Target, the GIY-YIG domain-containing protein from Dehalococcoides mccartyi: MEVPACDYYQIKIADSGVKCIAVNGKSAQHFSRPVTLNKLPRLYVVKNVRDIYYVGITTQSITSRLQSGFSAQGEQGYHGYKWKTLDSAELLIWCFPDSTAEQMEAIEGELAYYVRKTTKNWPLFQMEIHFHKATEEERRIARSILDQCLE
Binder, a 91-residue minibinder, as first designed: MKIEIDKEDLEKFEKFIEELQKSVPVKVEEIKPGGRKSYFIVDLKLSPNRTIRLKMYPSEKSGEIYIGVTDNGDRDFSIEDEIEKLVRFLN

Modelled complex:
């Protein structure tokens, strides 16, 4: 499995959600394919120039997933994204069309762990990190993604 | 939603905790089932005033579990590193 291309969004954060400002250095008002497709596994990272804020995965469109994370009010133990208090962020997205849910969970967990090992902190708004049995390929992918996040 | 945890998964979690205790000086305060999700919770006492919470989740992979470490304000990198090693070993 190869690391897919990253879609690099810049976003603004408002009371009820996230507004797209740019993608890959170009002005854009909306999220677009492939990040808007449903049933497409993806990993995303929220960061600024200095800090990694959050690591997540979803198979929902990024629009739907962000809406859920920003709308949550503690229902059924889900309190939503803690990073919703930010004014703006970079949102990096990797779409993995051929990955299983288990592969995505392992990559997510490995990435969060590598952020902690490298920066000496969990992603700043992460509330829980997960440890899975990960393959060497999944670990390689997570390290590659971390390298991209750190430049 | 079904909230039953397989006896095999509980045995793996108990084995995991037993092995963790061989590597790090922690005391188990309480093992209890999770809320709505099919998982177990264990609170580990690291010192008189420090406790971390682990959650054991069943994996969709046959016979595997994964471990969540919850941010309760107390973190311990050596325990997290050991958890990472044990998840590889015991699955």
């Amino acid at each position: 499995m190869e690391v897919p291309a990253c879609d690099y969004y810049q976003i603004k954060i408002a009371d009820s959600g996230v507004k797209c400002i740019a993608v890959n250095g170009k002005s854009a008002q909306h999220f677009s394919r492939p990040v808007t497709l449903n049933k497409l596994p993806r990993l995303y990272v929220v960061k600024n120039v200095r800090d990694i804020y959050y690591v997540g995965i979803t198979t929902q469109s990024i629009t739907s997933r962000l809406q859920s994370g920003f709308s949550a009010q503690g229902e059924q133990g889900y309190h939503g994204y803690k990073w919703k208090t930010l004014d703006s962020a970079e949102l990096l997205i990797w779409c993995f069309p051929d990955s299983t849910a288990e592969q995505m969970e392992a990559i997510e967990g490995e990435l969060a762990y590598y952020v902690r090992k490298t920066t000496k902190n969990w992603p700043l708004f992460q509330m829980e990190i997960h440890f899975h049995k990960a393959t060497e390929e999944e670990r390689r992918i997570a390290r590659s993604i971390l390298d991209q996040c750190l430049e | 939603m079904k909230i039953e945890i397989d006896k095999e998964d509980l045995e793996k979690f108990e084995k995991f905790i037993e092995e963790l205790q061989k590597s790090v000086p922690v005391k188990v305060e309480e093992i209890k089932p999770g809320g709505r999700k099919s998982y177990f919770i264990v609170d580990l006492k690291l010192s008189p005033n420090r406790t971390i919470r682990l959650k054991m989740y069943p994996s969709e992979k046959s016979g595997e579990i994964y471990i969540g470490v919850t941010d309760n304000g107390d973190r311990d990198f050596s325990i997290e590193d050991e958890i990472e090693k044990l998840v590889r070993f015991l699955n």

The structures described here are computed models, and whether a change strengthens, weakens or preserves binding was likewise judged by computation, not by measurement.

What happens if the binder's Asp76, in the loop leading into its second helix, becomes glutamate (D76E)? The starting design is the first incumbent, and in it Asp76 has no steady contact with the target. The swap keeps the negative charge and lengthens the side chain by one carbon.
Result: The candidate is predicted to bind far worse, so the incumbent stays. The model gives no reliable position for Glu76, and with no contact lost at this site, the contacts don't explain the drop.

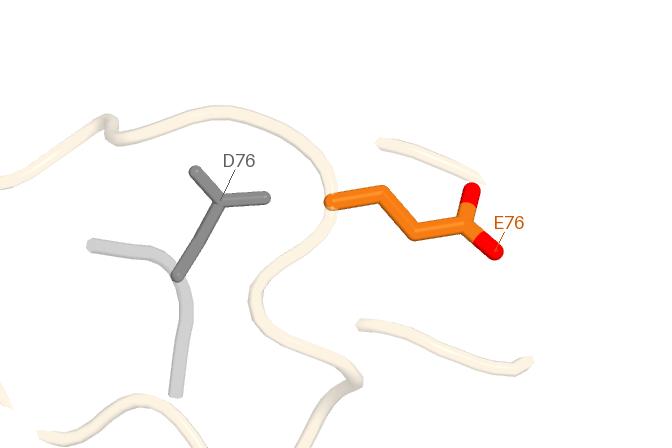
Close-up of D76E, with the old side chain in gray and the new one in orange, laid onto the earlier pose; target residues are colored blue in these views, but none is close enough to be drawn here. These views use one predicted model apiece and draw its polar contacts as dashes; some don't hold up in repeat predictions, and the text doesn't count them.

Can the binder's fourth strand and the loop after it carry bulkier side chains, through G68I + N72Y? Gly68 only grazes the target's Glu128, Ile129 and His130, while Asn72 has no lasting contact.
Result: This pair underperforms in silico by a wide margin and is dropped. Ile68 does press against Glu128 and His130, and Tyr72 reaches Gln126 and Met127, but Lys55 loses its packing on Glu128, and Val69 and Asp71 lose theirs on Trp122. Perhaps the added bulk disturbs neighbors that were already well placed; the pair alone can't say which swap is responsible.

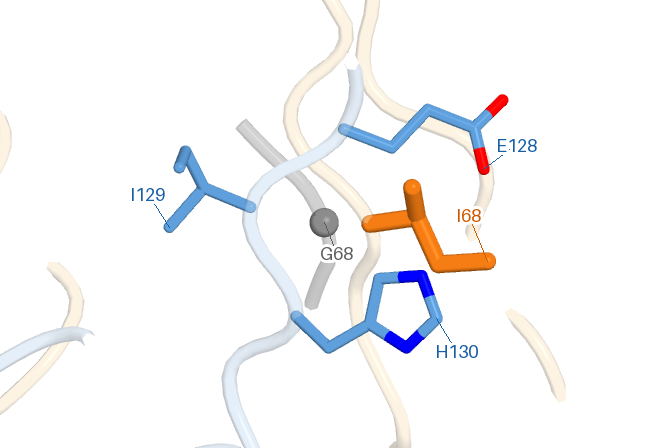
Close-up of G68I beside the target's Glu128, Ile129 and His130.

What do E60K + E84D do together? Glu60 sits in a loop without steady contact. Glu84, on the second helix, packs on the target's Tyr113 and Phe131 but lies near Glu110, which is also negative.
Result: The candidate outperforms the incumbent in silico and replaces it, so both swaps carry forward. Lys60 now packs on the target's Glu102, where opposite charges plausibly help. Asp84 keeps its predecessor's neighbors, including the unfavorable Glu110, while the binder's Arg88 gains a salt bridge to that same Glu110. Credit can't be divided between the two swaps.

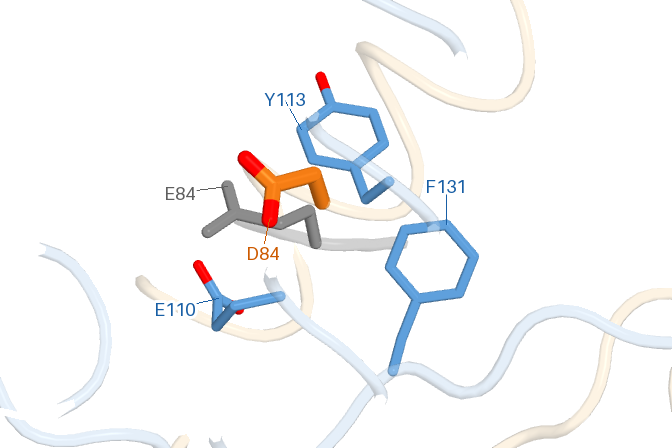
Close-up of E84D with the target's Glu110, Tyr113 and Phe131.

How much depends on the two acids at the start of the second helix, tested by E80P + D81E? Glu80 forms a salt bridge with the target's Arg116, hydrogen-bonds to Trp122 and packs on Phe131. Asp81 hydrogen-bonds to Tyr113 and pairs with Arg116.
Result: Predicted binding is far worse, and the incumbent stays. Neither new residue has a dependable modelled position. Proline carries no charge, so it can't replace the salt bridge of Glu80, which may be part of the loss; the effect of D81E is not separated out.

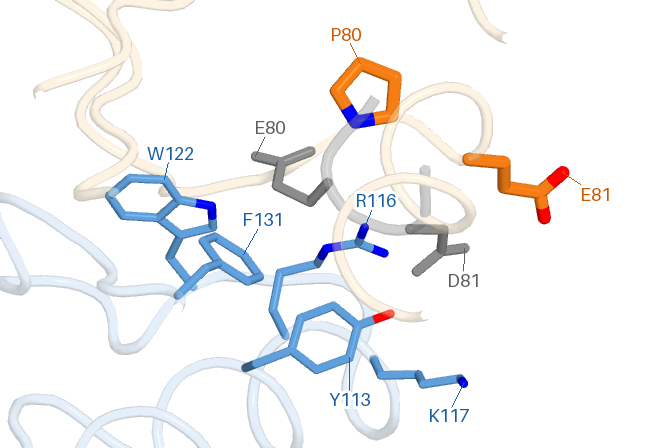
Close-up of E80P and D81E, laid onto the earlier pose, near the target's Tyr113, Arg116, Lys117, Trp122 and Phe131.

Would S78R + V87I add useful reach? Ser78, in the loop before the second helix, makes no steady contact. Val87, farther along that helix, packs on the target's Phe131 and His132.
Result: The double swap is predicted to bind far worse and is set aside. Neither side chain is placed with confidence, so the contacts offer no explanation. Isoleucine is only slightly larger than valine, whereas S78R adds both length and positive charge, but nothing here shows which matters.

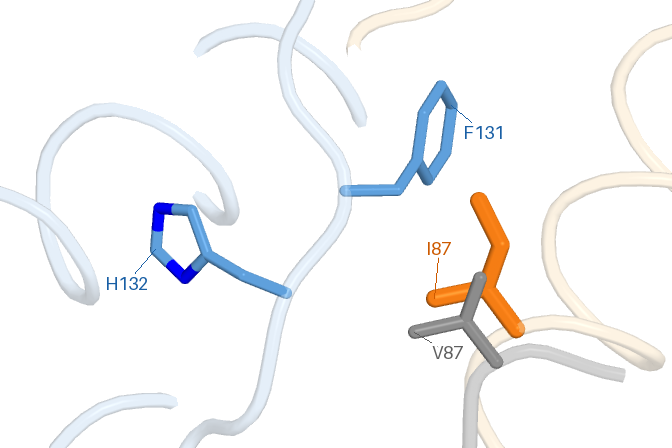
Close-up of V87I, laid onto the earlier pose, with the target's Phe131 and His132.

Could aromatic rings serve better than acids, as in D71F + D81Y? Asp71, in the loop after the fourth strand, lightly touches the target's Trp122 and Met127. Asp81 hydrogen-bonds to Tyr113 and forms a salt bridge with Arg116.
Result: In silico, the candidate underperforms badly, and the incumbent holds. The new residues have no trustworthy placement. Tyrosine has no negative charge to offer Arg116, a likely cost, though D71F may contribute as well.

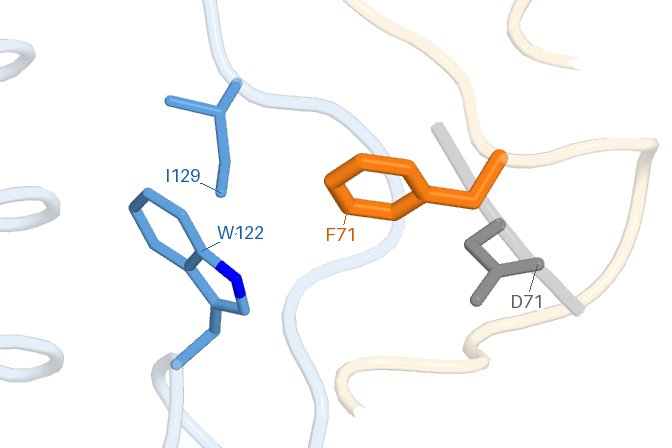
Close-up of D71F near the target's Trp122 and Ile129.

What does N72Y do alone? Asn72 still has no lasting contact in the incumbent.
Result: The candidate is predicted to bind worse, though the fall is less severe than when G68I came with it. Tyr72 finds no steady partner on the target, and the binder's Phe77 loses its packing on Lys120. An exposed aromatic ring without a partner may simply bring little benefit. The incumbent keeps Asn72.

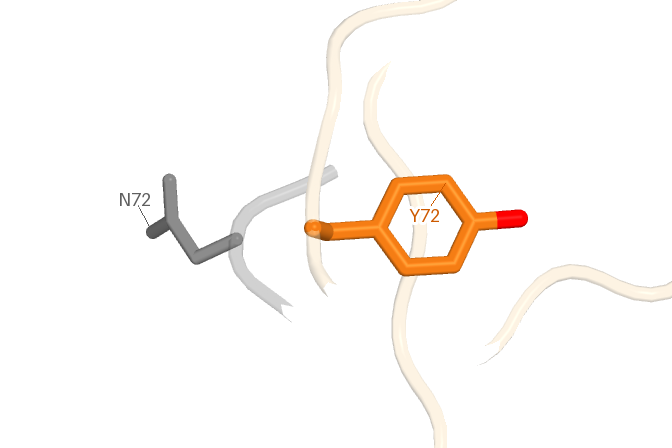
Close-up of N72Y, where no target residue is close enough to be drawn.

Are two arginines replaceable by greasy leucines, R75L + R88L? Arg75, in the loop before the second helix, packs on the target's Trp122. Arg88, on the helix, forms a salt bridge with Glu110 and packs on Arg139 despite their like charges.
Result: The answer is a large predicted loss, and both arginines stay. The model settles on no firm position for either leucine. An uncharged side chain can't keep the salt bridge to Glu110, which may account for part of the result.

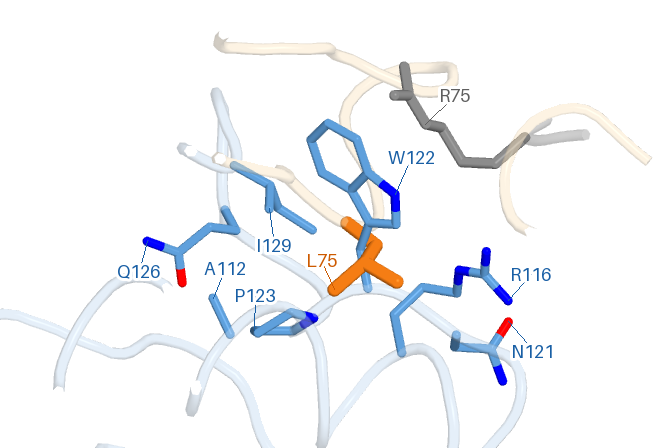
Close-up of R75L, laid onto the earlier pose, among target residues that include Arg116, Asn121, Trp122 and Gln126.

Does charge matter at two separate sites, probed by K60L + D81N? Lys60 packs on the target's Glu102. Asp81 hydrogen-bonds to Tyr113 and forms a salt bridge with Arg116.
Result: Far weaker binding is predicted, so the incumbent remains. Neither replacement is reliably placed. Asparagine is close to aspartate in size but neutral, so losing the charge near Arg116 is a reasonable suspect; K60L also removes a charge, and the two effects stay entangled.

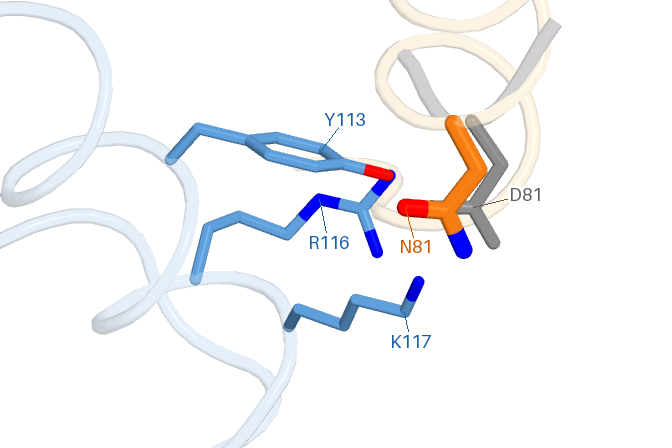
Close-up of D81N, laid onto the earlier pose, with the target's Tyr113, Arg116 and Lys117.

Is G68I tolerable when it comes alone? Gly68, in the fourth strand, just brushes the target's Glu128, Ile129 and His130.
Result: It is predicted to bind far worse, and Gly68 stays. Ile68 packs on Glu128 and His130, and Arg75 and Phe77 pick up new packing. In exchange, Tyr57 loses its hydrogen bond to Glu128, Val69 its packing on Trp122, and Glu80 its salt bridge with Arg116. The likely problem is size: the larger side chain gains local contact while better interactions around it disappear.

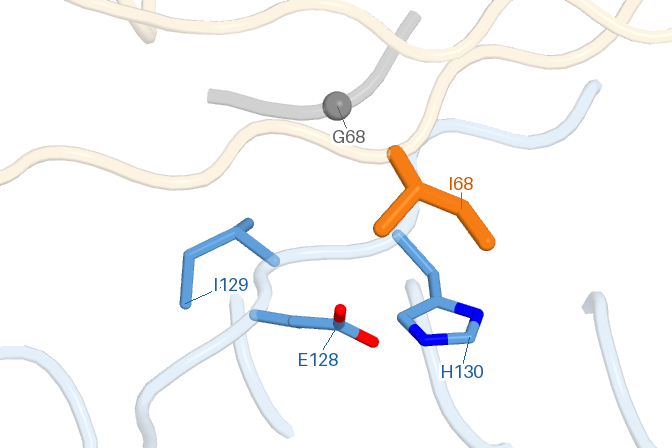
Close-up of G68I against the target's Glu128, Ile129 and His130.

Do larger aromatics suit the strand and the helix, as in I67F + R88Y? Ile67 pairs backbone to backbone with the target's Phe131. Arg88 forms a salt bridge with Glu110 and packs on Arg139.
Result: This candidate underperforms by a large margin in silico and goes no further. Both new side chains lack a dependable modelled position. Tyrosine can't supply the positive charge that arginine offers Glu110, but I67F could be equally to blame.

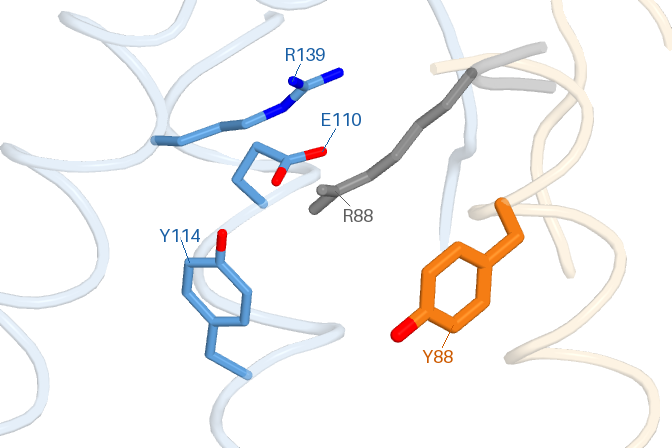
Close-up of R88Y, laid onto the earlier pose, by the target's Glu110, Tyr114 and Arg139.

What if N72Y is tried again, now alongside L90V? Neither Asn72 in its loop nor Leu90 near the end of the second helix has a steady contact with the target.
Result: The pair is predicted to bind better, becomes the incumbent, and passes on both swaps. Yet neither Tyr72 nor Val90 gains a lasting contact, so the interface doesn't explain the gain. N72Y alone did worse on this same background, so the benefit appears only with L90V present; L90V has not been tested by itself.

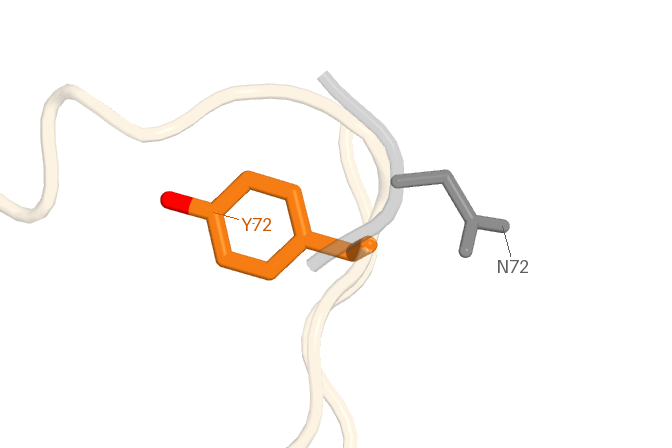
Close-up of N72Y, again with no target residue near enough to be drawn.

Can larger or more flexible hydrophobic residues improve the helix and its approach, with F77W + I83M? Phe77, in the loop, lightly touches the target's Arg116. Ile83, on the helix, packs on Phe131.
Result: Predicted binding falls far below the incumbent's, which stays. No firm placement emerges for Trp77 or Met83. Both swaps keep hydrophobic character, so lost greasiness is not an obvious cause, and the contacts leave the result unexplained.

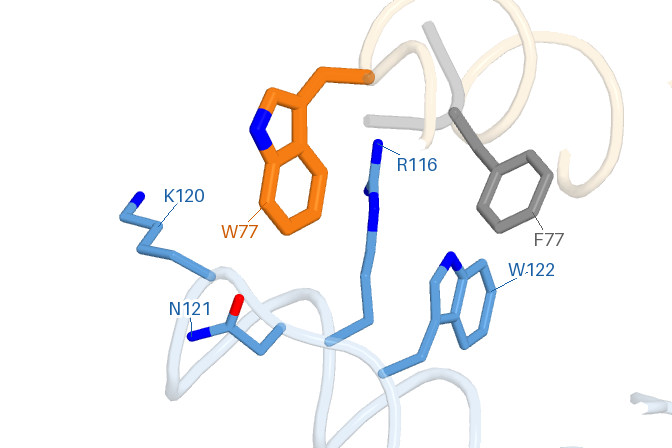
Close-up of F77W near the target's Arg116, Lys120, Asn121 and Trp122.

Would V69I + E80W strengthen contact with the target's aromatic residues? Val69, in the fourth strand, pairs through its backbone with Ile129 and packs on Phe131. Glu80 packs on Arg116, Trp122 and Phe131 and forms a salt bridge with Arg116.
Result: The candidate is predicted to bind far worse and is rejected. Ile69 retains its predecessor's contacts, while Trp80 keeps only the packing on Trp122, and Arg75 loses its own hold there. The missing salt bridge to Arg116 is a probable cost, since tryptophan is neutral.

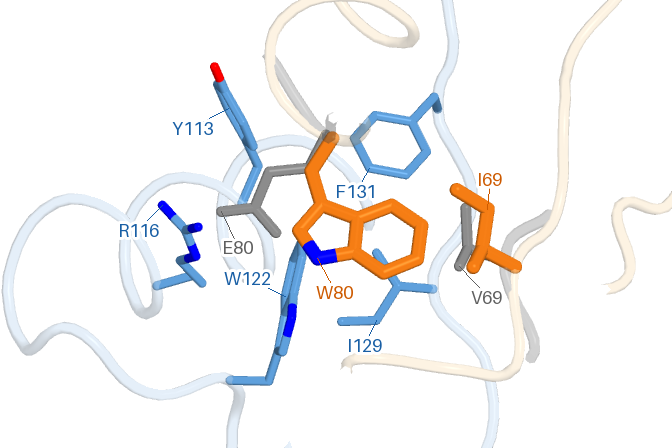
Close-up of E80W and V69I with the target's Tyr113, Arg116, Trp122, Ile129 and Phe131.

What follows from reversing the charge at position 84 with D84K? Asp84 packs on the target's Tyr113 and Phe131 and forms a salt bridge with Arg139, but it also sits near the like-charged Glu110.
Result: The single swap outperforms the incumbent in silico, takes its place and is carried forward. Lys84 still packs on Tyr113 and Phe131, and now forms a salt bridge with Glu110. Nearby, Asp81 gains one with Lys117, while Tyr66 loses its packing on His130. Turning a repulsion into an attraction is the likely reason.

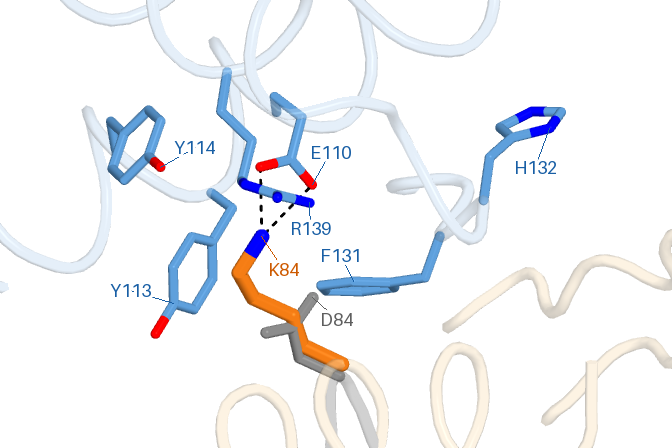
Close-up of D84K with target residues including Glu110, Tyr113, Phe131 and Arg139.

Does a shorter acid work as well in the loop before the fourth strand, with E64D? Glu64 packs on the target's Lys133.
Result: Predicted binding is essentially unchanged, so the incumbent keeps Glu64. Asp64 also packs on Lys133; Val87 gains contact with that lysine as Arg88 loses it. Both acids carry the same negative charge, which probably makes them interchangeable here.

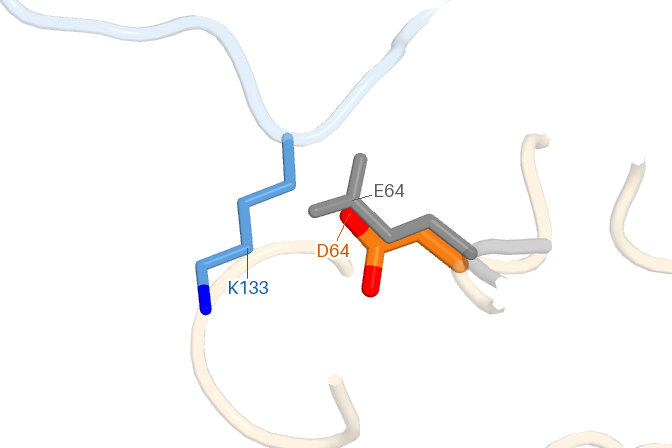
Close-up of E64D beside the target's Lys133.

Can Ile67 become a small polar residue, I67S? In the fourth strand, Ile67 pairs backbone to backbone with the target's Phe131.
Result: The candidate is predicted to bind far worse, and Ile67 stays. Ser67 has no reliable modelled position. Because the known contact runs through the backbone, it doesn't show directly why the side chain matters; losing hydrophobic bulk within the strand is one possibility.

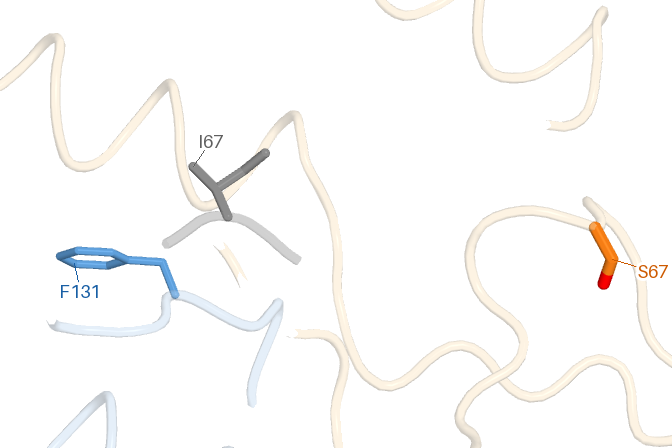
Close-up of I67S, laid onto the earlier pose, with the target's Phe131.

The overall best is the incumbent from D84K, which differs from the starting design by E60K, N72Y, E84K and L90V and is predicted to bind far better than it: MKIEIDKEDLEKFEKFIEELQKSVPVKVEEIKPGGRKSYFIVDLKLSPNRTIRLKMYPSKKSGEIYIGVTDYGDRDFSIEDEIKKLVRFVN

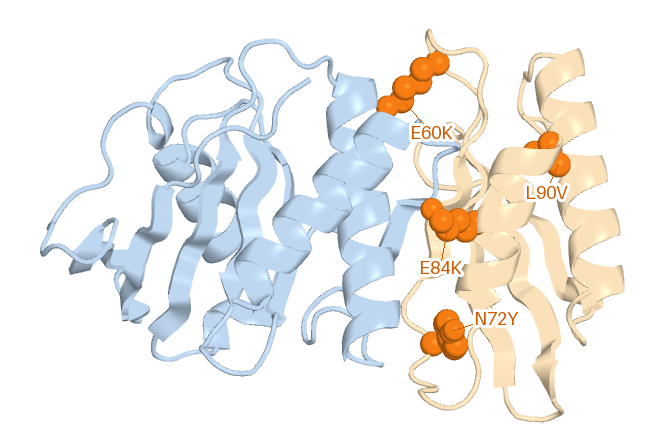
The whole complex, with the target in pale blue, the binder in pale orange, and the side chains that differ from the start as orange spheres.

What does this target want from a binder? On the second helix, the predictions favor acids at 80 and 81, facing the target's Arg116, Lys117 and Tyr113; every replacement tried there fared far worse, though always in a pair. They favor lysine at 84, where its charge suits Glu110 and its chain still packs on Tyr113 and Phe131. Ile83 and Val87 add hydrophobic contact with Phe131.

On the fourth strand, the predictions favor glycine at 68, since isoleucine fares far worse even alone, and isoleucine at 67 over serine. Val69 fills a place against Trp122 and Phe131. On the third strand, Lys55 pairs with Glu128, though no swap tests it. In the loops, a lysine at 60 suits the acidic Glu102 and Glu105, with the caution that its swaps always came in pairs, and either acid serves at 64 beside Lys133.

Avoid placing like charges together, trading a paired charge for a neutral side chain, or adding bulk where the strand lies close. Treat Asp76 with care, because even its nearest relative is predicted to do far worse, and judge Tyr72 only together with Val90.